Interviewer: The target is a PemK/MazF family toxin from a type II toxin-antitoxin system of Erysipelotrichaceae, with the sequence MISRGDIYYADLGTRYLCEQGGVRPVVILQNNKGNAFGPTTIIAPITSQSKDKRLLPTHMSIHYRHLHQNSMILFEQIRTIDKSRLSDYICHMRKEDIKQMDLIIGVSLGLKGSKSYEL

The starting design is a 72-residue minibinder: PSEEEKEEMRKILRIIIKILEVLIKILQKALDKAVAEAKGSEEGQEKVDDVGIALLRAKNALNMAEYMLSQL

Folding the sequences together gives this model.
């Protein structure tokens, strides 16, 4: 059973332009009711952080033993995938990191949640 | 918020950004040292993880502060 905040390997298929592809770590973003039903889930890809490029507001640095040092999640590349693309479970994110993830998802999707922040 | 309030917020954010930039440089050096000293030991790896978590939190805070400043 997959849960929100889980990190899995997933086969994202052939890379197209700037879109992440290949077999790589992803974080599960979909709520757990959605994860329980139907054939799909929602993910963001994880990549190794390049030291040569500026970060976007939608990037989140992470540190987990089973991932490369300097890994980051790309919340500008959220996508729906079929669950059959998921393979090995890696780990579950720390609660503090899931809270940060929620903020950055709001930035990526232009959600009004960023307004509660102004005061 | 008023333009005066926005300018005060900008000043605070610029200070925070400078502090975080210094902290990140310090934490990066600490991480490099911890990695070099760990050499596969569990105790050494625990220190790498502690410093790595601090570094990622500082990096994420800097990224968010820069985003907030860009919105003002």
């Amino acid at each position: 059973m997959i849960s929100r905040g889980d990190i899995y390997y997933a086969d994202l298929g052939t890379r197209y332009l700037c879109e992440q592809g290949g077999v790589r770590p992803v974080v599960i973003l979909q709520n757990n009711k959605g994860n329980a039903f139907g054939p799909t889930t929602i993910i963001a890809p994880i990549t190794s952080q390049s030291k040569d490029k500026r970060l976007l507001p939608t990037h989140m640095s992470i540190h987990y033993r089973h991932l490369h040092q300097n890994s980051m999640i790309l919340f500008e590349q959220i996508r729906t995938i079929d669950k059959s693309r998921l393979s090995d479970y890696i780990c579950h994110m720390r609660k503090e990191d899931i809270k940060q993830m929620d903020l950055i998802i709001g930035v990526s999707l232009g959600l009004k949640g960023s307004k509660s922040y102004e005061l | 918020p008023s333009e005066e309030e926005k300018e005060e917020m900008r000043k605070i954010l610029r200070i925070i950004i400078k502090i975080l930039e210094v902290l990140i440089k310090i934490l990066q050096k600490a991480l490099d040292k911890a990695v070099a000293e760990a050499k596969g030991s569990e105790e050494g790896q625990e220190k790498v993880d502690d410093v790595g978590i601090a570094l990622l939190r500082a990096k994420n805070a800097l990224n968010m502060a820069e985003y907030m400043l860009s919105q003002l």

Where do the two meet?

Designer: The site centers on a strand of the target, His59 to Ser61, and the loop after it, which includes Ile62, His63 and Arg65. Target Leu56, Pro57, Arg94, Val107 and Tyr117 also take part. The binder lays its second helix across this surface, with acidic residues near Arg65, asparagines along the target's backbone, and a tyrosine and methionines toward the far end. All structures and binding effects here are computed, and none comes from an experiment.

Interviewer: What does V22P do?

Designer: It is predicted to improve binding. Position 22, in the binder's first helix, has no lasting contact with the target as valine or proline. Elsewhere, binder Lys59 comes to rest against target Ser61, and binder Asn63 against target Leu55. Proline tends to bend a helix, so it may shift how the binder sits, though that is an inference. This variant becomes the parent, the best design so far and the base for further substitutions.

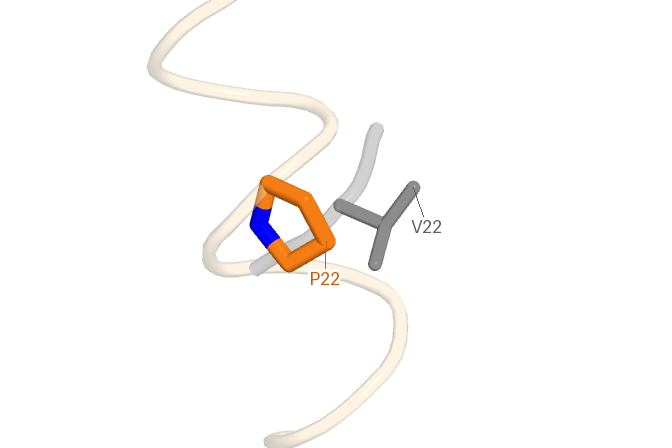
V22P, with no target residue near enough to draw; close-ups show the old side chain in gray, the new in orange and target residues in blue. Dashes in these pictures mark polar contacts in a single prediction; the text goes by what most predictions agree on, which may be fewer bonds.

Interviewer: And D49H, in the second helix?

Designer: Predicted binding is much weaker. Binder Asp49 forms a hydrogen bond with target His63 and a salt bridge with target Arg65, and lies against both. With histidine, the binder has no reliable placement on the target. Histidine is bulkier and lacks the negative charge, so it probably cannot serve that pair as a short carboxylate does. Asp49 stays.

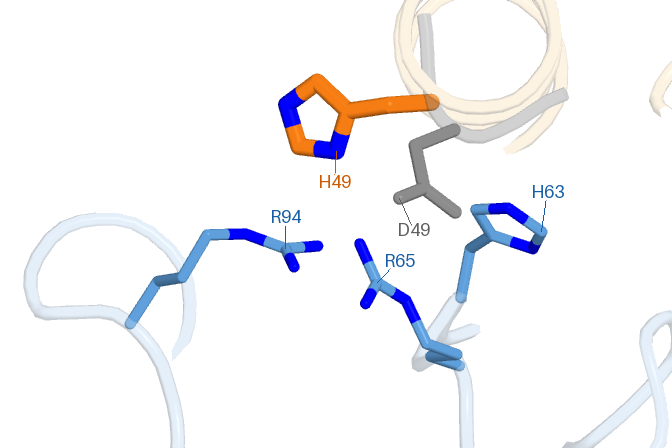
D49H with target His63, Arg65 and Arg94.

Interviewer: What about A30E?

Designer: It is predicted to be harmless, with no real gain. Neither side chain at this first-helix position holds a contact with the target. A hydrogen bond appears between binder Lys59 and target Gln49, but the outcome barely moves, and the parent is kept.

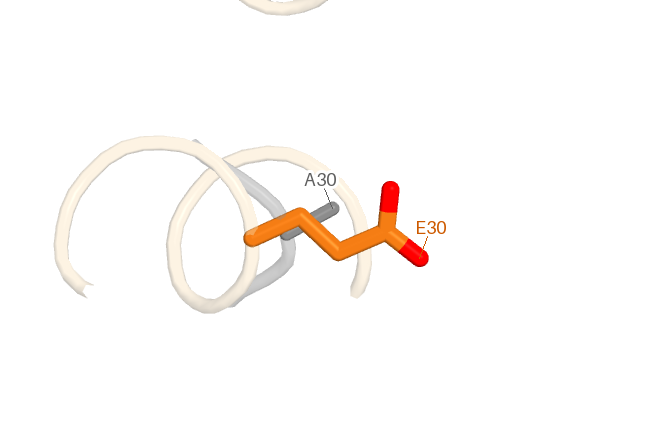
A30E, with no target residue within drawing range.

Interviewer: How does Q28W fare?

Designer: Computed binding goes down sharply. Gln28, in the binder's first helix, only grazes target Lys51 and Asn70, whereas tryptophan presses against both. More contact is not necessarily better: a large aromatic ring may be a poor neighbor for these polar residues, or may nudge the binder out of position. The substitution is dropped.

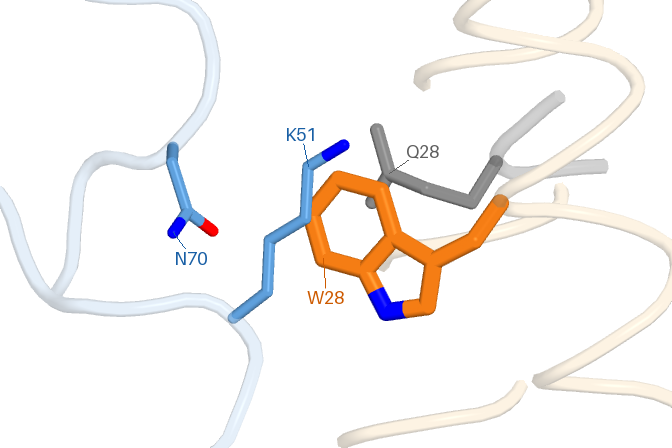
Q28W beside target Lys51 and Asn70.

Interviewer: Take L31F, V35L and I53F together.

Designer: The combination is predicted to impair binding severely. In the parent, first-helix Leu31 and Val35 brush target Gln69, while second-helix Ile53 rests on target Arg94. The variant has no trustworthy bound arrangement. All three side chains grow, so crowding is plausible, but the blame cannot be pinned on any one. None is kept.

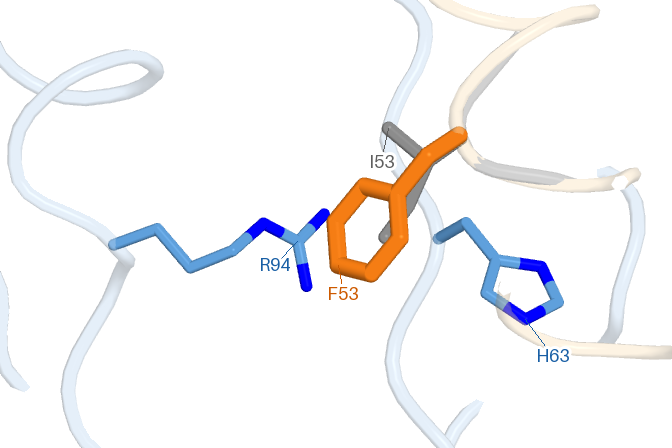
I53F with target His63 and Arg94, the variant overlaid on the parent's pose.

Interviewer: What happens with Q45W?

Designer: Predicted binding is essentially unchanged. Binder Gln45, early in the second helix, lies against target Arg65, while tryptophan only skims Arg65 and Gln69. Loosening that contact costs little, which suggests a forgiving position at the rim. The parent keeps glutamine.

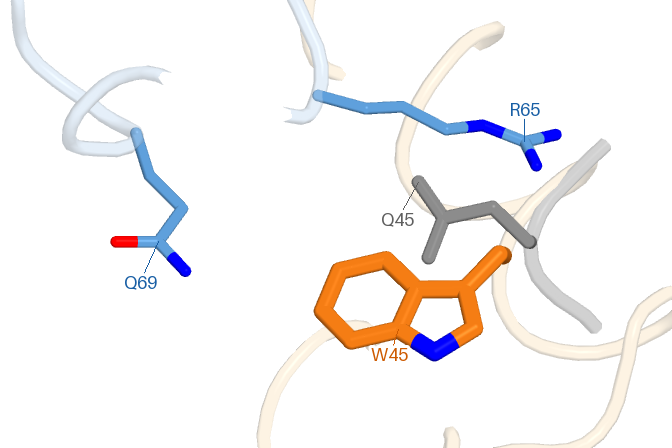
Q45W near target Arg65 and Gln69.

Interviewer: And E46Q with N60H and N63D?

Designer: Together they are predicted to be very harmful. Binder Glu46 has only a glancing contact with target Arg65, but the asparagines are well engaged. Binder Asn60 sits on target Ser61 and hydrogen-bonds to its backbone. Binder Asn63 touches target Leu55 and hydrogen-bonds to the backbone of target Leu56 and His59. No dependable pose emerges for the variant.

An asparagine amide can both donate and accept hydrogen bonds. Aspartate cannot donate, and histidine has a different shape, so disrupted backbone bonding is a reasonable guess, though no substitution is isolated here. The parent stands.

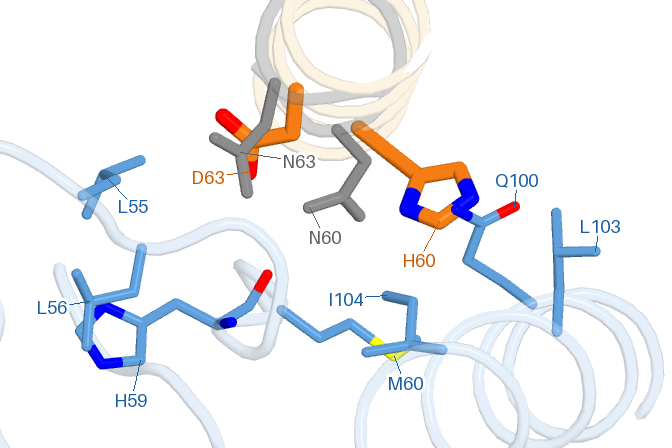
N60H and N63D overlaid on the parent's pose, with target residues including Leu55, Leu56, His59 and Met60.

Interviewer: What of D49M, L56I and R57K?

Designer: Computed binding falls steeply, and the variant cannot be placed with confidence. Methionine cannot reproduce the salt bridge between binder Asp49 and target Arg65. Binder Leu56, lying on target Ser61, Ile62 and His63, takes on a shape that branches nearer the backbone. Binder Arg57, near target Arg94, stays positive. Losing Asp49 could be enough, given D49H, but the others may contribute. All are discarded.

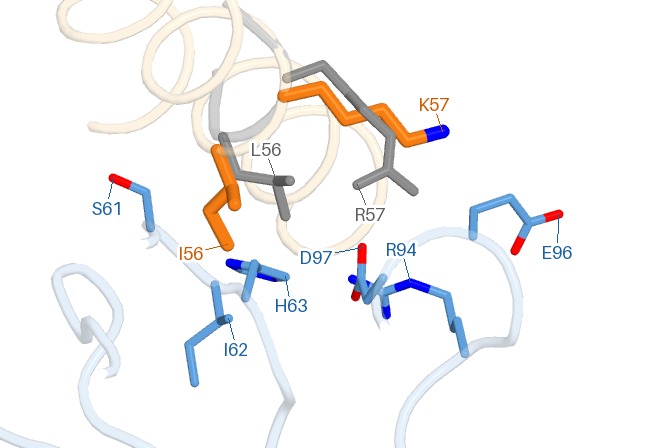
L56I and R57K overlaid on the parent's pose, with target residues including Ser61, Ile62, His63 and Arg94.

Interviewer: How about Q28E?

Designer: This one is predicted to be harmless. The faint contact of binder Gln28 with target Lys51 and Asn70 disappears, and glutamate forms no lasting salt bridge with the lysine. Alongside Q28W, this suggests that the position contributes little but objects to bulk. The parent is unchanged.

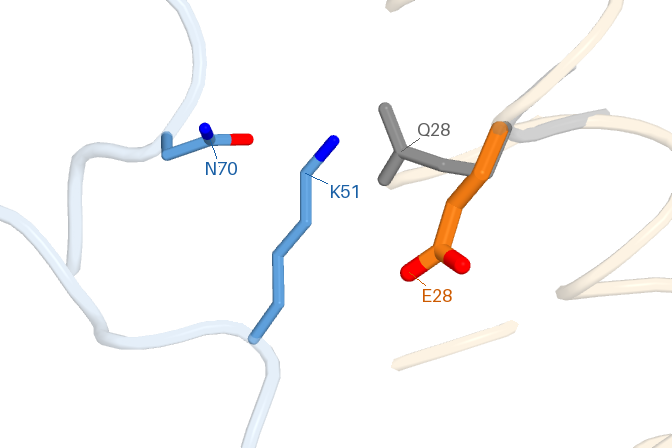
Q28E with target Lys51 and Asn70.

Interviewer: What does R57Q do?

Designer: It is predicted to impair binding greatly. Binder Arg57 lies near target Arg94, so removing a positive charge might seem attractive, yet glutamine leaves the binder without a credible pose. The contacts do not explain this. Target Glu96 and Asp97 are in the neighborhood and might favor a positive residue, but that is speculation. Arg57 stays.

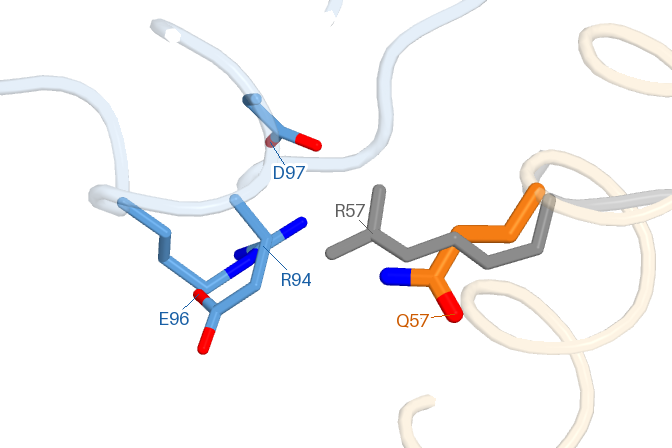
R57Q with target Arg94, Glu96 and Asp97.

Interviewer: And I15P, E46K and A61G in one variant?

Designer: Predicted binding is stronger. Binder positions 15, in the first helix, and 61, in the second, make no sustained target contact before or after. Binder Lys46 grazes target Arg65, just as the glutamate does. The gain in contact is elsewhere, with binder Leu31 settling onto target Gln69. Proline and glycine both tend to loosen helices and might let the binder adjust, but the contacts do not single out a cause. All three carry forward in the new parent.

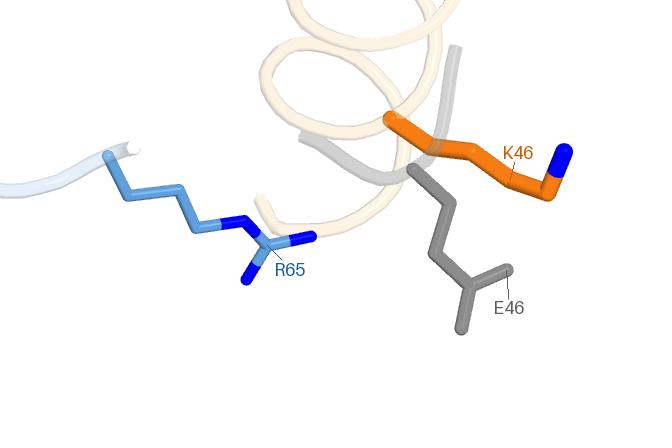
E46K beside target Arg65.

Interviewer: What comes of E42D, Q45R and G52D?

Designer: Computed binding drops a long way. In the parent, binder Glu42 forms a salt bridge with target Arg65, binder Gln45 leans on that arginine, and binder Gly52 just reaches target His63. The variant finds no convincing placement. A shorter acid at 42 may miss Arg65, arginine at 45 may repel it, and a side chain at 52 may crowd His63. These possibilities cannot be separated, and the set is dropped.

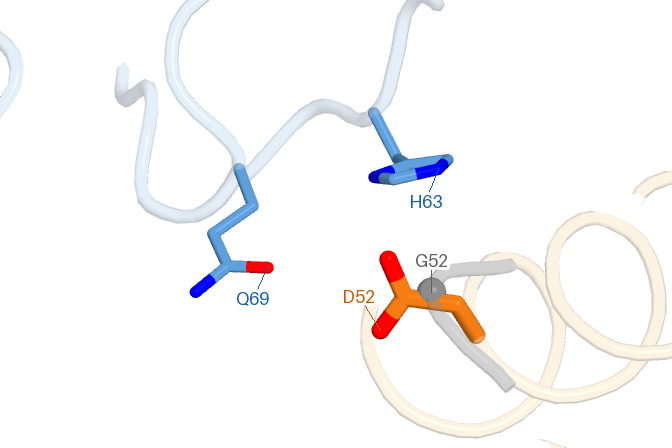
G52D with target His63 and Gln69.

Interviewer: And M9I, K46R and N63L?

Designer: That set is predicted to be highly harmful, and the bound pose becomes uncertain. Binder Met9, in the first helix, has only a light touch on target Leu119, as binder Lys46 does on target Arg65. Binder Asn63 has more to lose: leucine is similar in size but its side chain cannot hydrogen-bond to the backbone of target Leu56 and His59. That makes it the likeliest cause, without proving it. The parent remains.

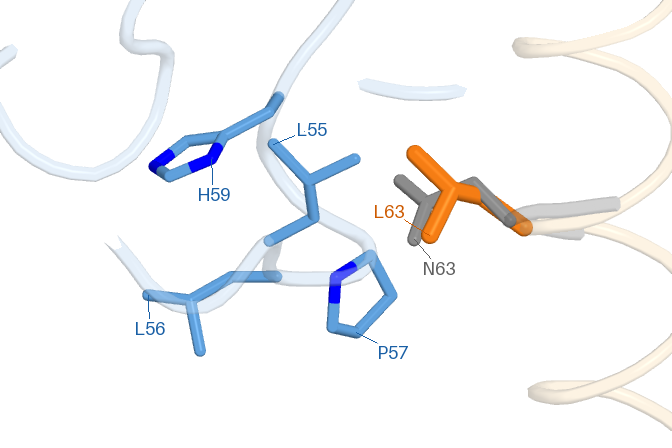
N63L with target Leu55, Leu56, Pro57 and His59.

Interviewer: What about E21K, Q45A and N63P?

Designer: Predicted binding is far weaker, with no reliable pose. First-helix Glu21 hardly reaches target Arg54, and lysine would put a like charge there. Alanine shortens the side chain that rests on target Arg65. Proline removes the amide of binder Asn63 and may kink the helix at the interface. Every replacement of Asn63 so far accompanies a large predicted loss, though always with other substitutions. This variant is set aside.

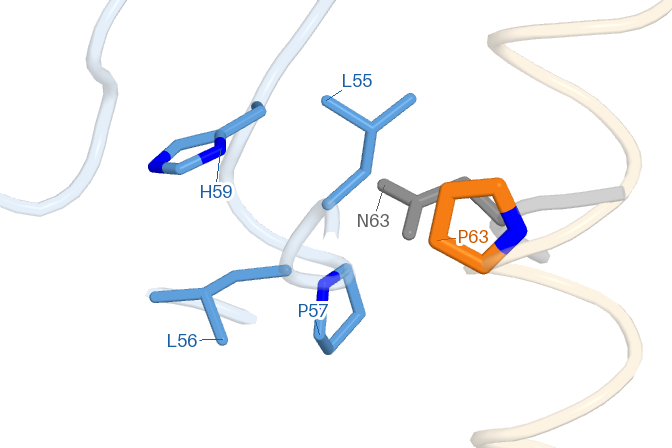
N63P with target Leu55, Leu56, Pro57 and His59.

Interviewer: How does K46Q turn out?

Designer: Computed binding holds about level. Lysine and glutamine at this binder position both merely brush target Arg65. The positive charge therefore seems unimportant, and E46Q looks an unlikely cause of the loss in its earlier combination. The parent retains Lys46.

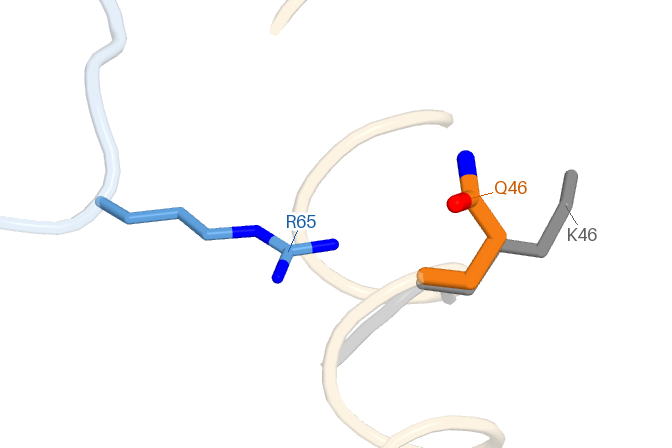
K46Q next to target Arg65.

Interviewer: And L56A?

Designer: It is predicted to improve binding greatly. Binder Leu56 lies against target Ser61, Ile62 and His63. Alanine keeps Ser61 and Ile62 and gives up His63, against which binder Asp49 and Ile53 now nestle more closely than in the parent. A plausible reading is that leucine props the surfaces apart, while a methyl group lets the helix settle. That also fits the bulky isoleucine appearing in a variant with much weaker predicted binding, although it is not alone there. This becomes the parent.

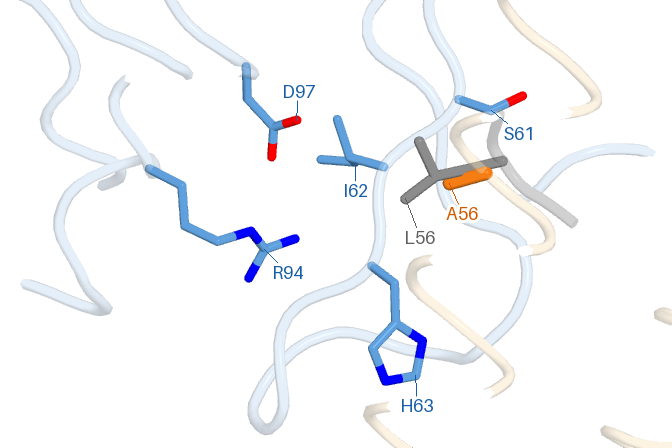
L56A with target Ser61, Ile62, His63, Arg94 and Asp97.

Interviewer: What does Q45K do?

Designer: It is predicted to be neutral. Lysine rests against target Arg65 as binder Gln45 does, despite the like charge. With tryptophan also tolerated, position 45 appears permissive, and charge there is a doubtful explanation for the loss in the Q45R combination. Glutamine stays.

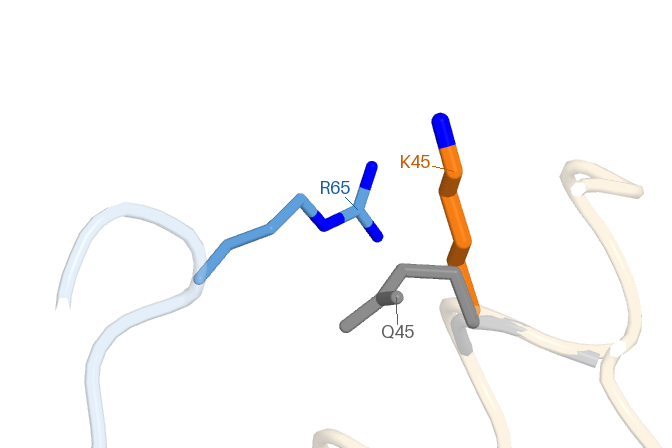
Q45K against target Arg65.

Interviewer: Which design comes out best overall?

Designer: The one carrying I15P, V22P, E46K, L56A and A61G. Its predicted binding is much stronger than the starting design's, and its interface is modelled with confidence. Its sequence is PSEEEKEEMRKILRPIIKILEPLIKILQKALDKAVAEAKGSEEGQKKVDDVGIALARAKNGLNMAEYMLSQL

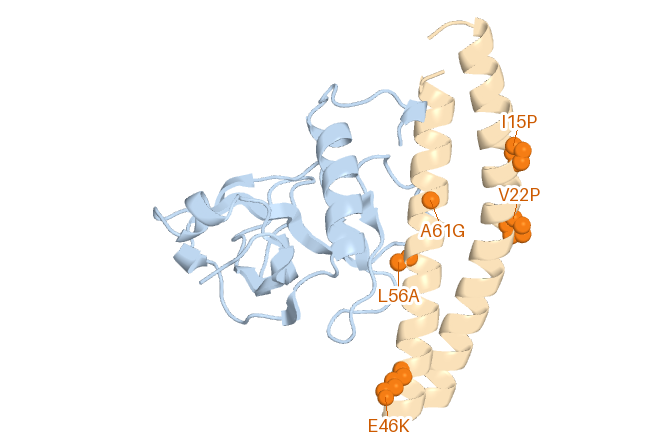
The final complex, with the target in pale blue, the binder in pale orange and side chains that differ from the start as orange spheres.

Interviewer: So what does this target want from a binder?

Designer: The predictions favor a helix that fits closely along target residues 59 to 65. On the binder, that means acids at 42 and 49 for target Arg65, with Asp49 also hydrogen-bonding to target His63. It means a small residue at 56, over target Ser61 and Ile62, and asparagines at 60 and 63 to bond with the target's backbone, though their importance is inferred from combined substitutions. Binder Arg57 is worth keeping despite nearby target Arg94.

Around that core, binder Ile53 covers target His63 and Arg94, and binder Lys59 hydrogen-bonds to target Gln49 and Asn70. Nonpolar surfaces complete the fit: binder Leu31 and Val35 on target Gln69, binder Tyr67 on target Pro57 and Val107, and binder Met68 on target Leu119.

Binder positions 30, 45 and 46 appear tolerant. The first-helix prolines accompany predicted gains without touching the target, so they are no general recipe. The predictions argue against bulk at binder positions 28 and 56, against giving up the acid at 49 or the arginine at 57, and against sacrificing the asparagines' hydrogen bonds to the target's backbone.